Student: The target is cytochrome-c oxidase-like protein isoform 1 from Galdieria: MKVENDVVQEDKESSNPVVDNYLSAKKRERCYEARDRYFLCLDNVERRNGRQASYDGVDCIEEYRQYTNHCLSSWVRYFNQQRKIAQSKPRDFVPKQNK

The starting antibody Fv, numbered sequentially along its heavy chain (HC) and light chain (LC), is: VH: DVQLQESGPSLVKPSQTLSLTCSVTGDSKNIEIWSWIRKFPGNRLEYMGYVINSGATAYNPSLKSRISITRDTSKNQYYLDLNSVTTEDTATYYCANDLLDYWGQGTLVTVSA VL: DIVLTQSPATLSVTPGNSVSLSCRASQSVGEDLHWYQQKSHESPRLLIKYASELQSGIPSRFRGRGRGTRFRLSINSVETEDFGMYFCQQSLKSPLTFGGGTKLEIK

Modelled complex:
Amino acid sequence: MKVENDVVQEDKESSNPVVDNYLSAKKRERCYEARDRYFLCLDNVERRNGRQASYDGVDCIEEYRQYTNHCLSSWVRYFNQQRKIAQSKPRDFVPKQNK
Amino acid sequence: DVQLQESGPSLVKPSQTLSLTCSVTGDSKNIEIWSWIRKFPGNRLEYMGYVINSGATAYNPSLKSRISITRDTSKNQYYLDLNSVTTEDTATYYCANDLLDYWGQGTLVTVSA
Amino acid sequence: DIVLTQSPATLSVTPGNSVSLSCRASQSVGEDLHWYQQKSHESPRLLIKYASELQSGIPSRFRGRGRGTRFRLSINSVETEDFGMYFCQQSLKSPLTFGGGTKLEIK
């Protein structure tokens, strides 16, 4: 008796590691994109105002909302700290992060 | 879990300020965005605005300078003030966190003379 | 403002049948589109976030699809507890906006 190939799981509940890996990568991609938009907005605020931008959402509130919605709070703390470190480094330092 | 509860008057006269409180209980330490939404008669929902933990706000432009959202971290509460109300502000008012997975039960506010 | 247009306005269905609800955005919202259910005398309940992510505790008969400007919510084998209002909401651009809703009612 032939066994028909199973249809790819169509419901959100997943028991397939390949599907789970794809969804996790998608969530990370959304987080990184929101982070990059937020940090770009902060760069523009700093250039326009000649001062350090705040990381508490006072600057760039809409980008901040998306950033904090898409990223776990521990990731937000980490990325903010990495940007602060990068801003205190010699001028050749450029964070390579987009993952 | 987090629980939200609206409180305030159910009847407000035109031209007055509608003032509501959202009381938050449970473990809210990872919640950053605190929103107000209202539902008009006829099932239309409107996102009114939000306050973030730093106190900064963003408002729906349709409400312009009539709206104020503030918070009191010591009481774990945040507030809605809507000035100069008219009968068109009659709605059920909800507090919610952002991405809207925790909602209060809603409070009906009627604006009438 | 990004306008979300939901159709149909009302959908009558016999329990056990499947339905599909539509939400169209006036401009692209990417995947920043969410679905809510609101039953009579209850608060809205998040079903689907980011177009297709099923919220914890929501039955797997609910499924979201779409990106950009066209989105659908499917309910396979509608149950009696599923009747009520369904709203889409975009979170890409301020002001955040809701669709006008689809009423799902018993046929």

Tutor: All structures and binding outcomes here come from computed predictions, not measurements.

Student: What does the first step, HC L99→P in CDR-H3, do?

Tutor: It is predicted to strengthen binding and becomes the running best. Leucine and proline both only graze target N69, but HC E32 gains packing against target T68. Proline's ring restricts the backbone, so the benefit may come indirectly, through the shape of the loop.

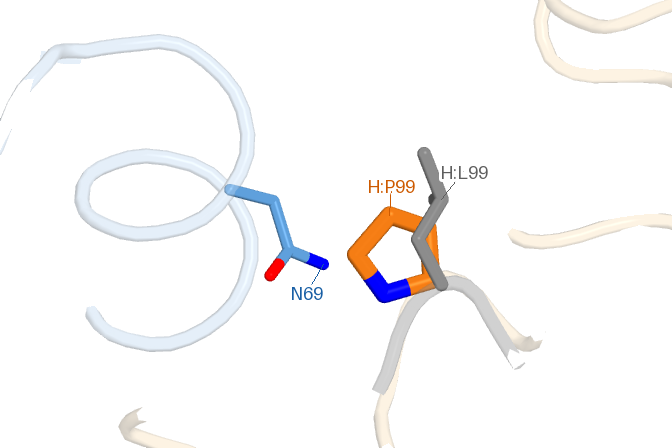
HC L99→P beside target N69, with the old side chain gray, the new one orange and the target blue. These views use one predicted model apiece and draw its polar contacts as dashes; only those that persist from model to model count as bonds in the text.

Student: What about HC P99→R at the same position?

Tutor: That is a predicted loss, so proline stays. Arginine rests more fully against target N69, but neighboring HC D98 loses its salt bridge to target R65. The extra packing apparently cannot make up for that charge pair.

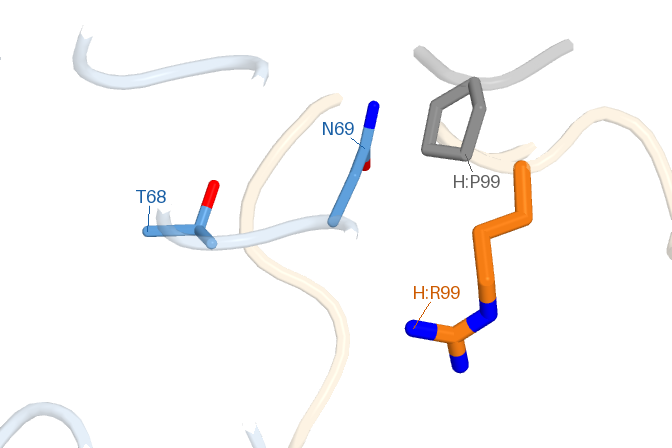
HC P99→R with target T68 and N69.

Student: How does HC I33→V in CDR-H1 fare?

Tutor: It is about level by the score and is not carried forward. Both branched, nonpolar side chains lie against target R65, so isoleucine's extra carbon seems to add little.

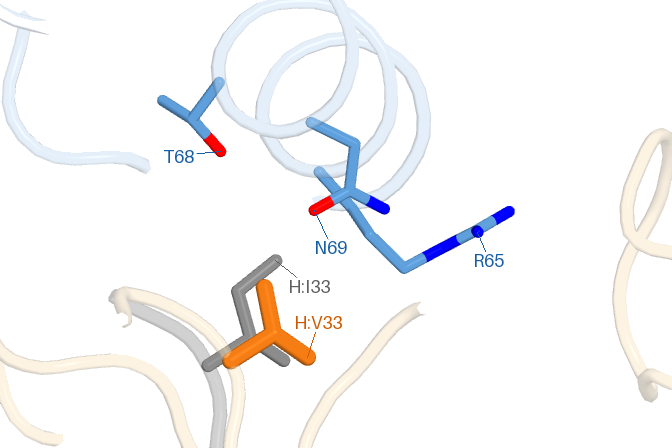
HC I33→V with target R65, T68 and N69.

Student: And LC L92→F, in CDR-L3?

Tutor: Predicted binding is essentially unchanged, and leucine stays. Either residue hydrogen-bonds to target Q66 through its backbone, which may explain why the side chain can vary. HC Y50 loses its hydrogen bond to target E62, without an evident net cost.

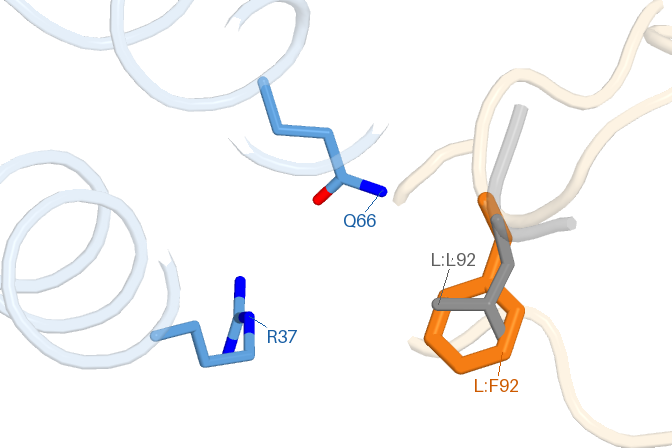
LC L92→F with target R37 and Q66.

Student: What happens with HC A58→K in CDR-H2?

Tutor: This replacement is a predicted gain and joins HC P99 in the running best. Alanine touches only target I61, whereas lysine lies against both I61 and E62. Its longer chain probably covers more of this helix. A positive charge may also suit the acidic target E62, although no salt bridge is modelled.

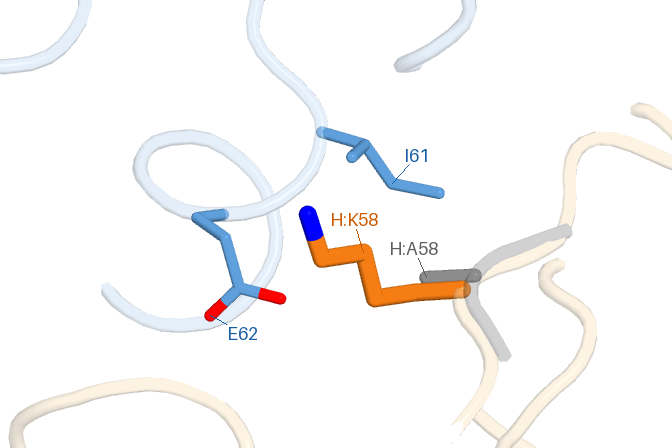
HC A58→K with target I61 and E62.

Student: Next door in that loop, what does HC T57→A do?

Tutor: It makes no appreciable difference by the score, so threonine remains. Both residues merely brush target I61, leaving little contact to gain or lose.

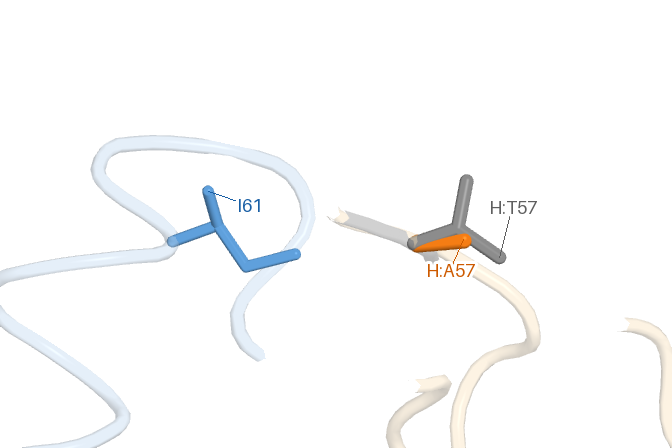
HC T57→A with target I61.

Student: How about HC S54→Y, also in CDR-H2?

Tutor: It is predicted to weaken binding and is dropped. Serine sits against target D56 and hydrogen-bonds to its backbone. Tyrosine touches target D56 and V58 but lacks that bond. A short side chain seems to put its hydroxyl where this target loop can use it, while tyrosine's ring would carry the hydroxyl too far out.

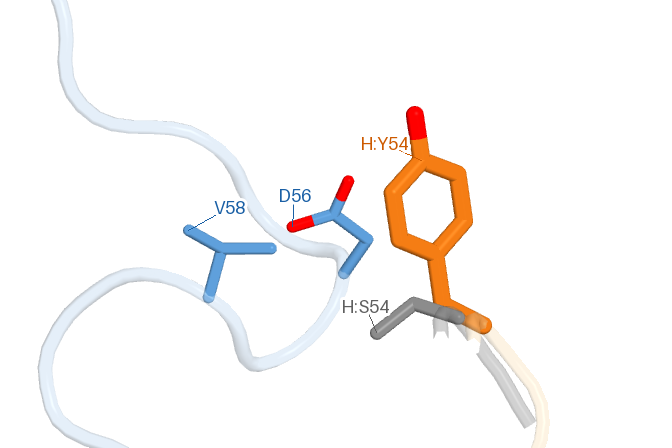
HC S54→Y with target D56 and V58.

Student: What comes of HC K58→Y?

Tutor: The variant is inferior by the score, so lysine is kept. Close packing with target I61 and E62 dwindles to glancing contact. Since alanine and tyrosine both trail lysine, size alone is an unlikely explanation; flexible reach, positive charge or both may matter.

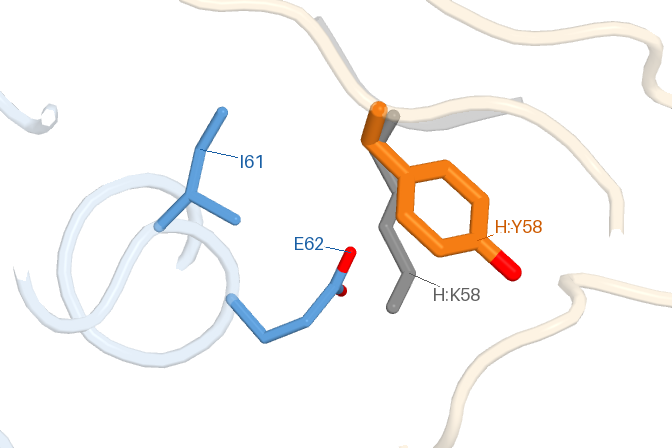
HC K58→Y with target I61 and E62.

Student: Where does HC I52→T in CDR-H2 leave things?

Tutor: About even in predicted binding, and the running best keeps isoleucine. Threonine still meets target I61 and Y64 but loses target G57, while HC D98 gains packing against target R65. The position seems to tolerate a smaller, more polar residue that retains the helix contacts.

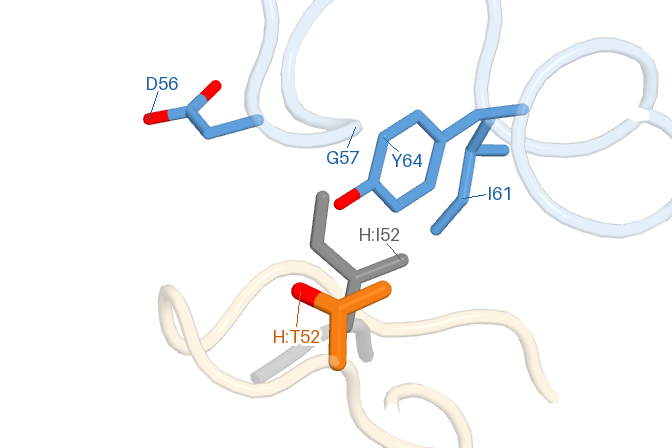
HC I52→T with target D56, G57, I61 and Y64.

Student: What does HC P99→E do in CDR-H3?

Tutor: It brings a large predicted loss and is discarded. Proline has only a light touch on target N69, but with glutamate the complex cannot be placed reliably, so there are no new contacts to interpret. A negative charge beside HC D98 might disturb the loop, though that is conjecture.

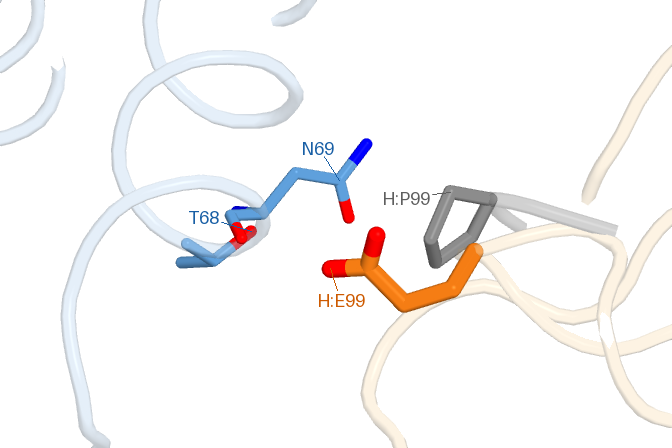
HC P99→E, laid onto the earlier design's pose, with target T68 and N69.

Student: And the step HC P99→N?

Tutor: Asparagine is predicted to weaken binding, so proline holds its place. Contact with target N69 remains marginal, but the salt bridge from HC D98 to target R65 disappears. An uncharged replacement can evidently unsettle that pair too.

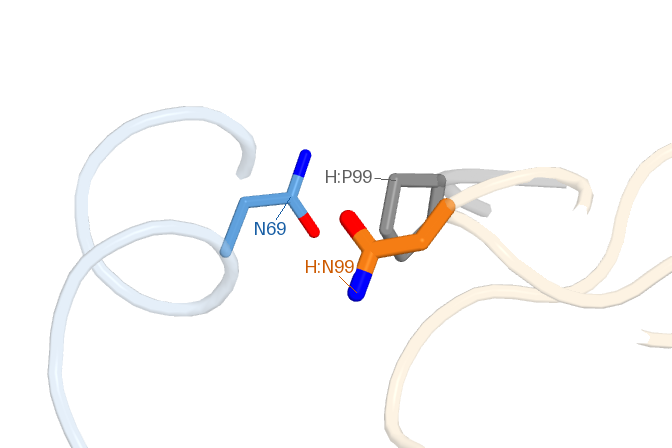
HC P99→N with target N69.

Student: How does HC P99→S compare with the running best?

Tutor: It is inferior by the score and is not kept. Serine skims target N69 as proline does, and the same salt bridge is lost. The starting leucine supports that bridge, so proline is not unique in this. Perhaps nonpolar residues here help position HC D98, with proline adding useful rigidity.

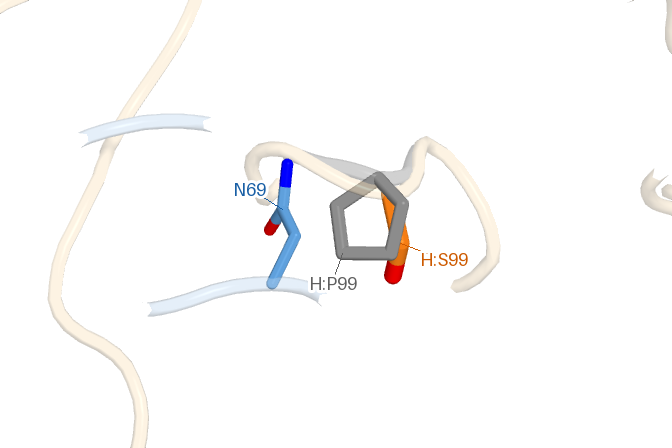
HC P99→S with target N69.

Student: What about LC E53→D in CDR-L2?

Tutor: There is neither a predicted gain nor a loss, and glutamate stays. The shorter aspartate still forms the salt bridge with target R30, suggesting that either acid has enough reach.

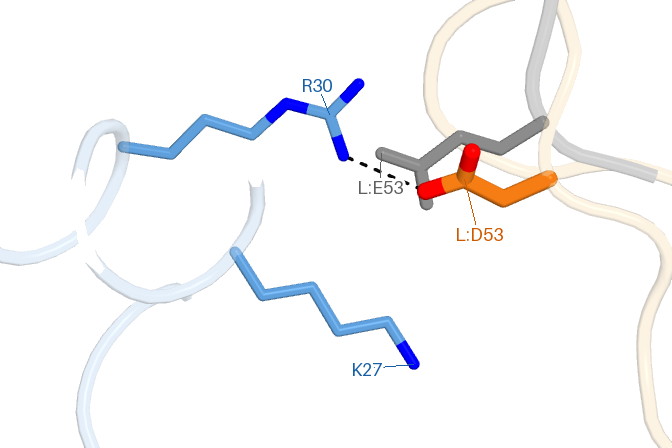
LC E53→D with target K27 and R30.

Student: What follows from HC K29→I in CDR-H1?

Tutor: The two designs are comparable by the score, so lysine remains. Neither residue keeps up a contact with the target, which probably explains why trading a charged side chain for a nonpolar one matters so little.

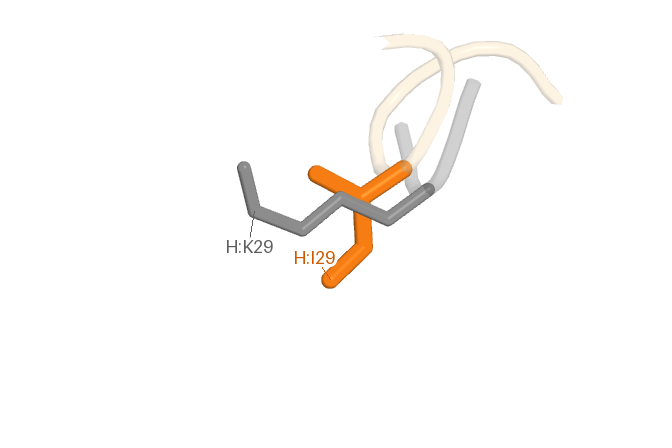
HC K29→I, with no target residue close enough to be drawn.

Student: And HC E32→M in the same loop?

Tutor: A predicted loss results, and glutamate is retained. It hydrogen-bonds to target Y64 and lies against both Y64 and T68, whereas methionine keeps only the T68 contact. Methionine is similar in length but a poor hydrogen-bond acceptor, so losing the polar link to that tyrosine is the likely cost.

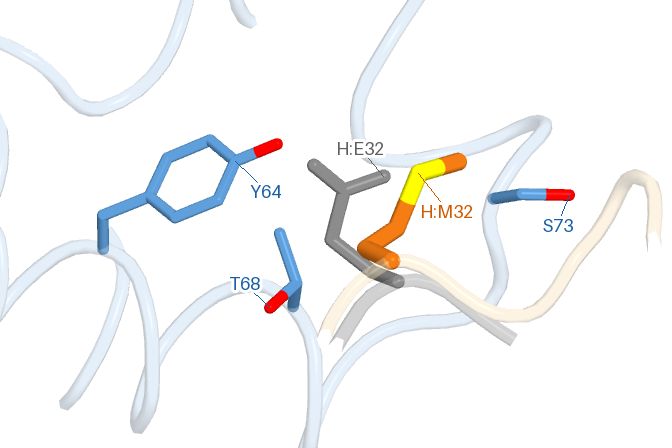
HC E32→M with target Y64, T68 and S73.

Student: What does LC Q55→H in CDR-L2 do?

Tutor: It leaves predicted binding much as it is and is not adopted. Neither glutamine nor histidine engages the target consistently.

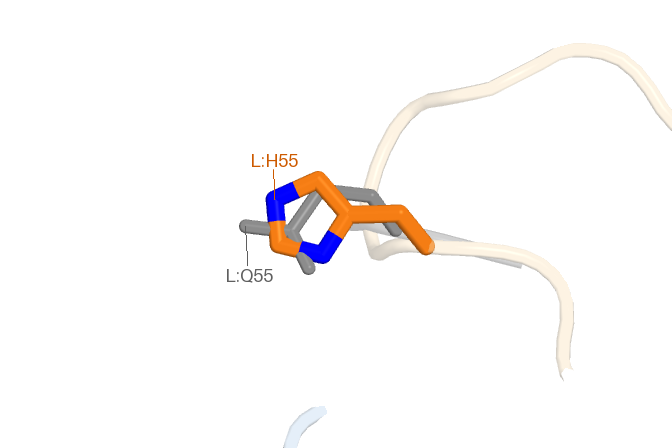
LC Q55→H, with no target residue near enough to be shown.

Student: Which design is best overall?

Tutor: The one carrying HC L99→P and HC A58→K. It is far superior to the start by the score, and its interface is predicted with confidence. Its sequence is: VH: DVQLQESGPSLVKPSQTLSLTCSVTGDSKNIEIWSWIRKFPGNRLEYMGYVINSGATKYNPSLKSRISITRDTSKNQYYLDLNSVTTEDTATYYCANDPLDYWGQGTLVTVSA VL: DIVLTQSPATLSVTPGNSVSLSCRASQSVGEDLHWYQQKSHESPRLLIKYASELQSGIPSRFRGRGRGTRFRLSINSVETEDFGMYFCQQSLKSPLTFGGGTKLEIK

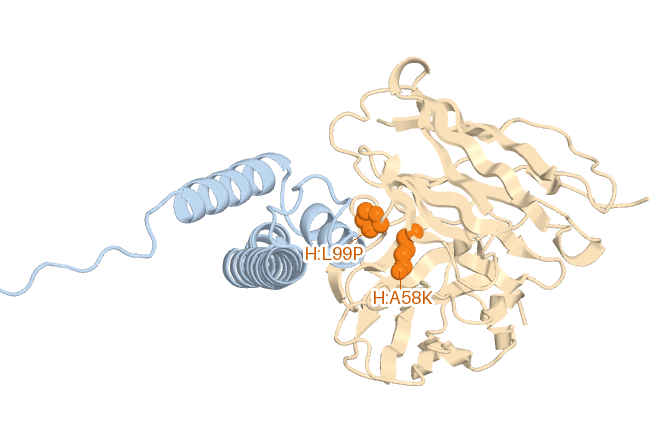
The whole final complex, with the target pale blue, the binder pale orange and the side chains from HC L99→P and HC A58→K as orange spheres.

Student: So what does this target want from a binder?

Tutor: The predictions favor a mix of packing and well-placed polar groups along the helical stretch from target I61 to S73. Target R65 is central. It forms a salt bridge with HC D98, hydrogen-bonds to the backbone of LC S91, and lies against HC I33, HC Y50 and LC L96. HC D98 also hydrogen-bonds to target N69. Beside that acid, proline is the most favored of the residues tried at HC 99, probably for its effect on the loop.

At HC 58, the predictions prefer a long, flexible lysine across target I61 and E62, while the hydroxyl-bearing HC Y50 and LC S94 hydrogen-bond to that same glutamate. Target Y64 appears to want an acceptor such as HC E32, along with packing from a branched residue at HC 52. The nearby target loop suits small residues, with HC S54 bonding to the backbone of target D56 and HC A56 resting on target V58.

The basic patch is met by acids: LC E31 pairs with target K26 and R30, and either glutamate or aspartate at LC 53 pairs with target R30. The final model also has a hydrogen bond from HC N30 to target S73, and puts the positive framework residue LC R67 near the like-charged target K26. No step tests those two binder positions, or several others including HC D98 and LC E31, so their importance is inferred from the models.

The predictions disfavor tyrosine at HC 54 or HC 58, methionine at HC 32, and arginine, asparagine, serine and especially glutamate at HC 99. Added packing does not appear to pay when it costs the salt bridge to target R65 or the hydrogen bond to target D56.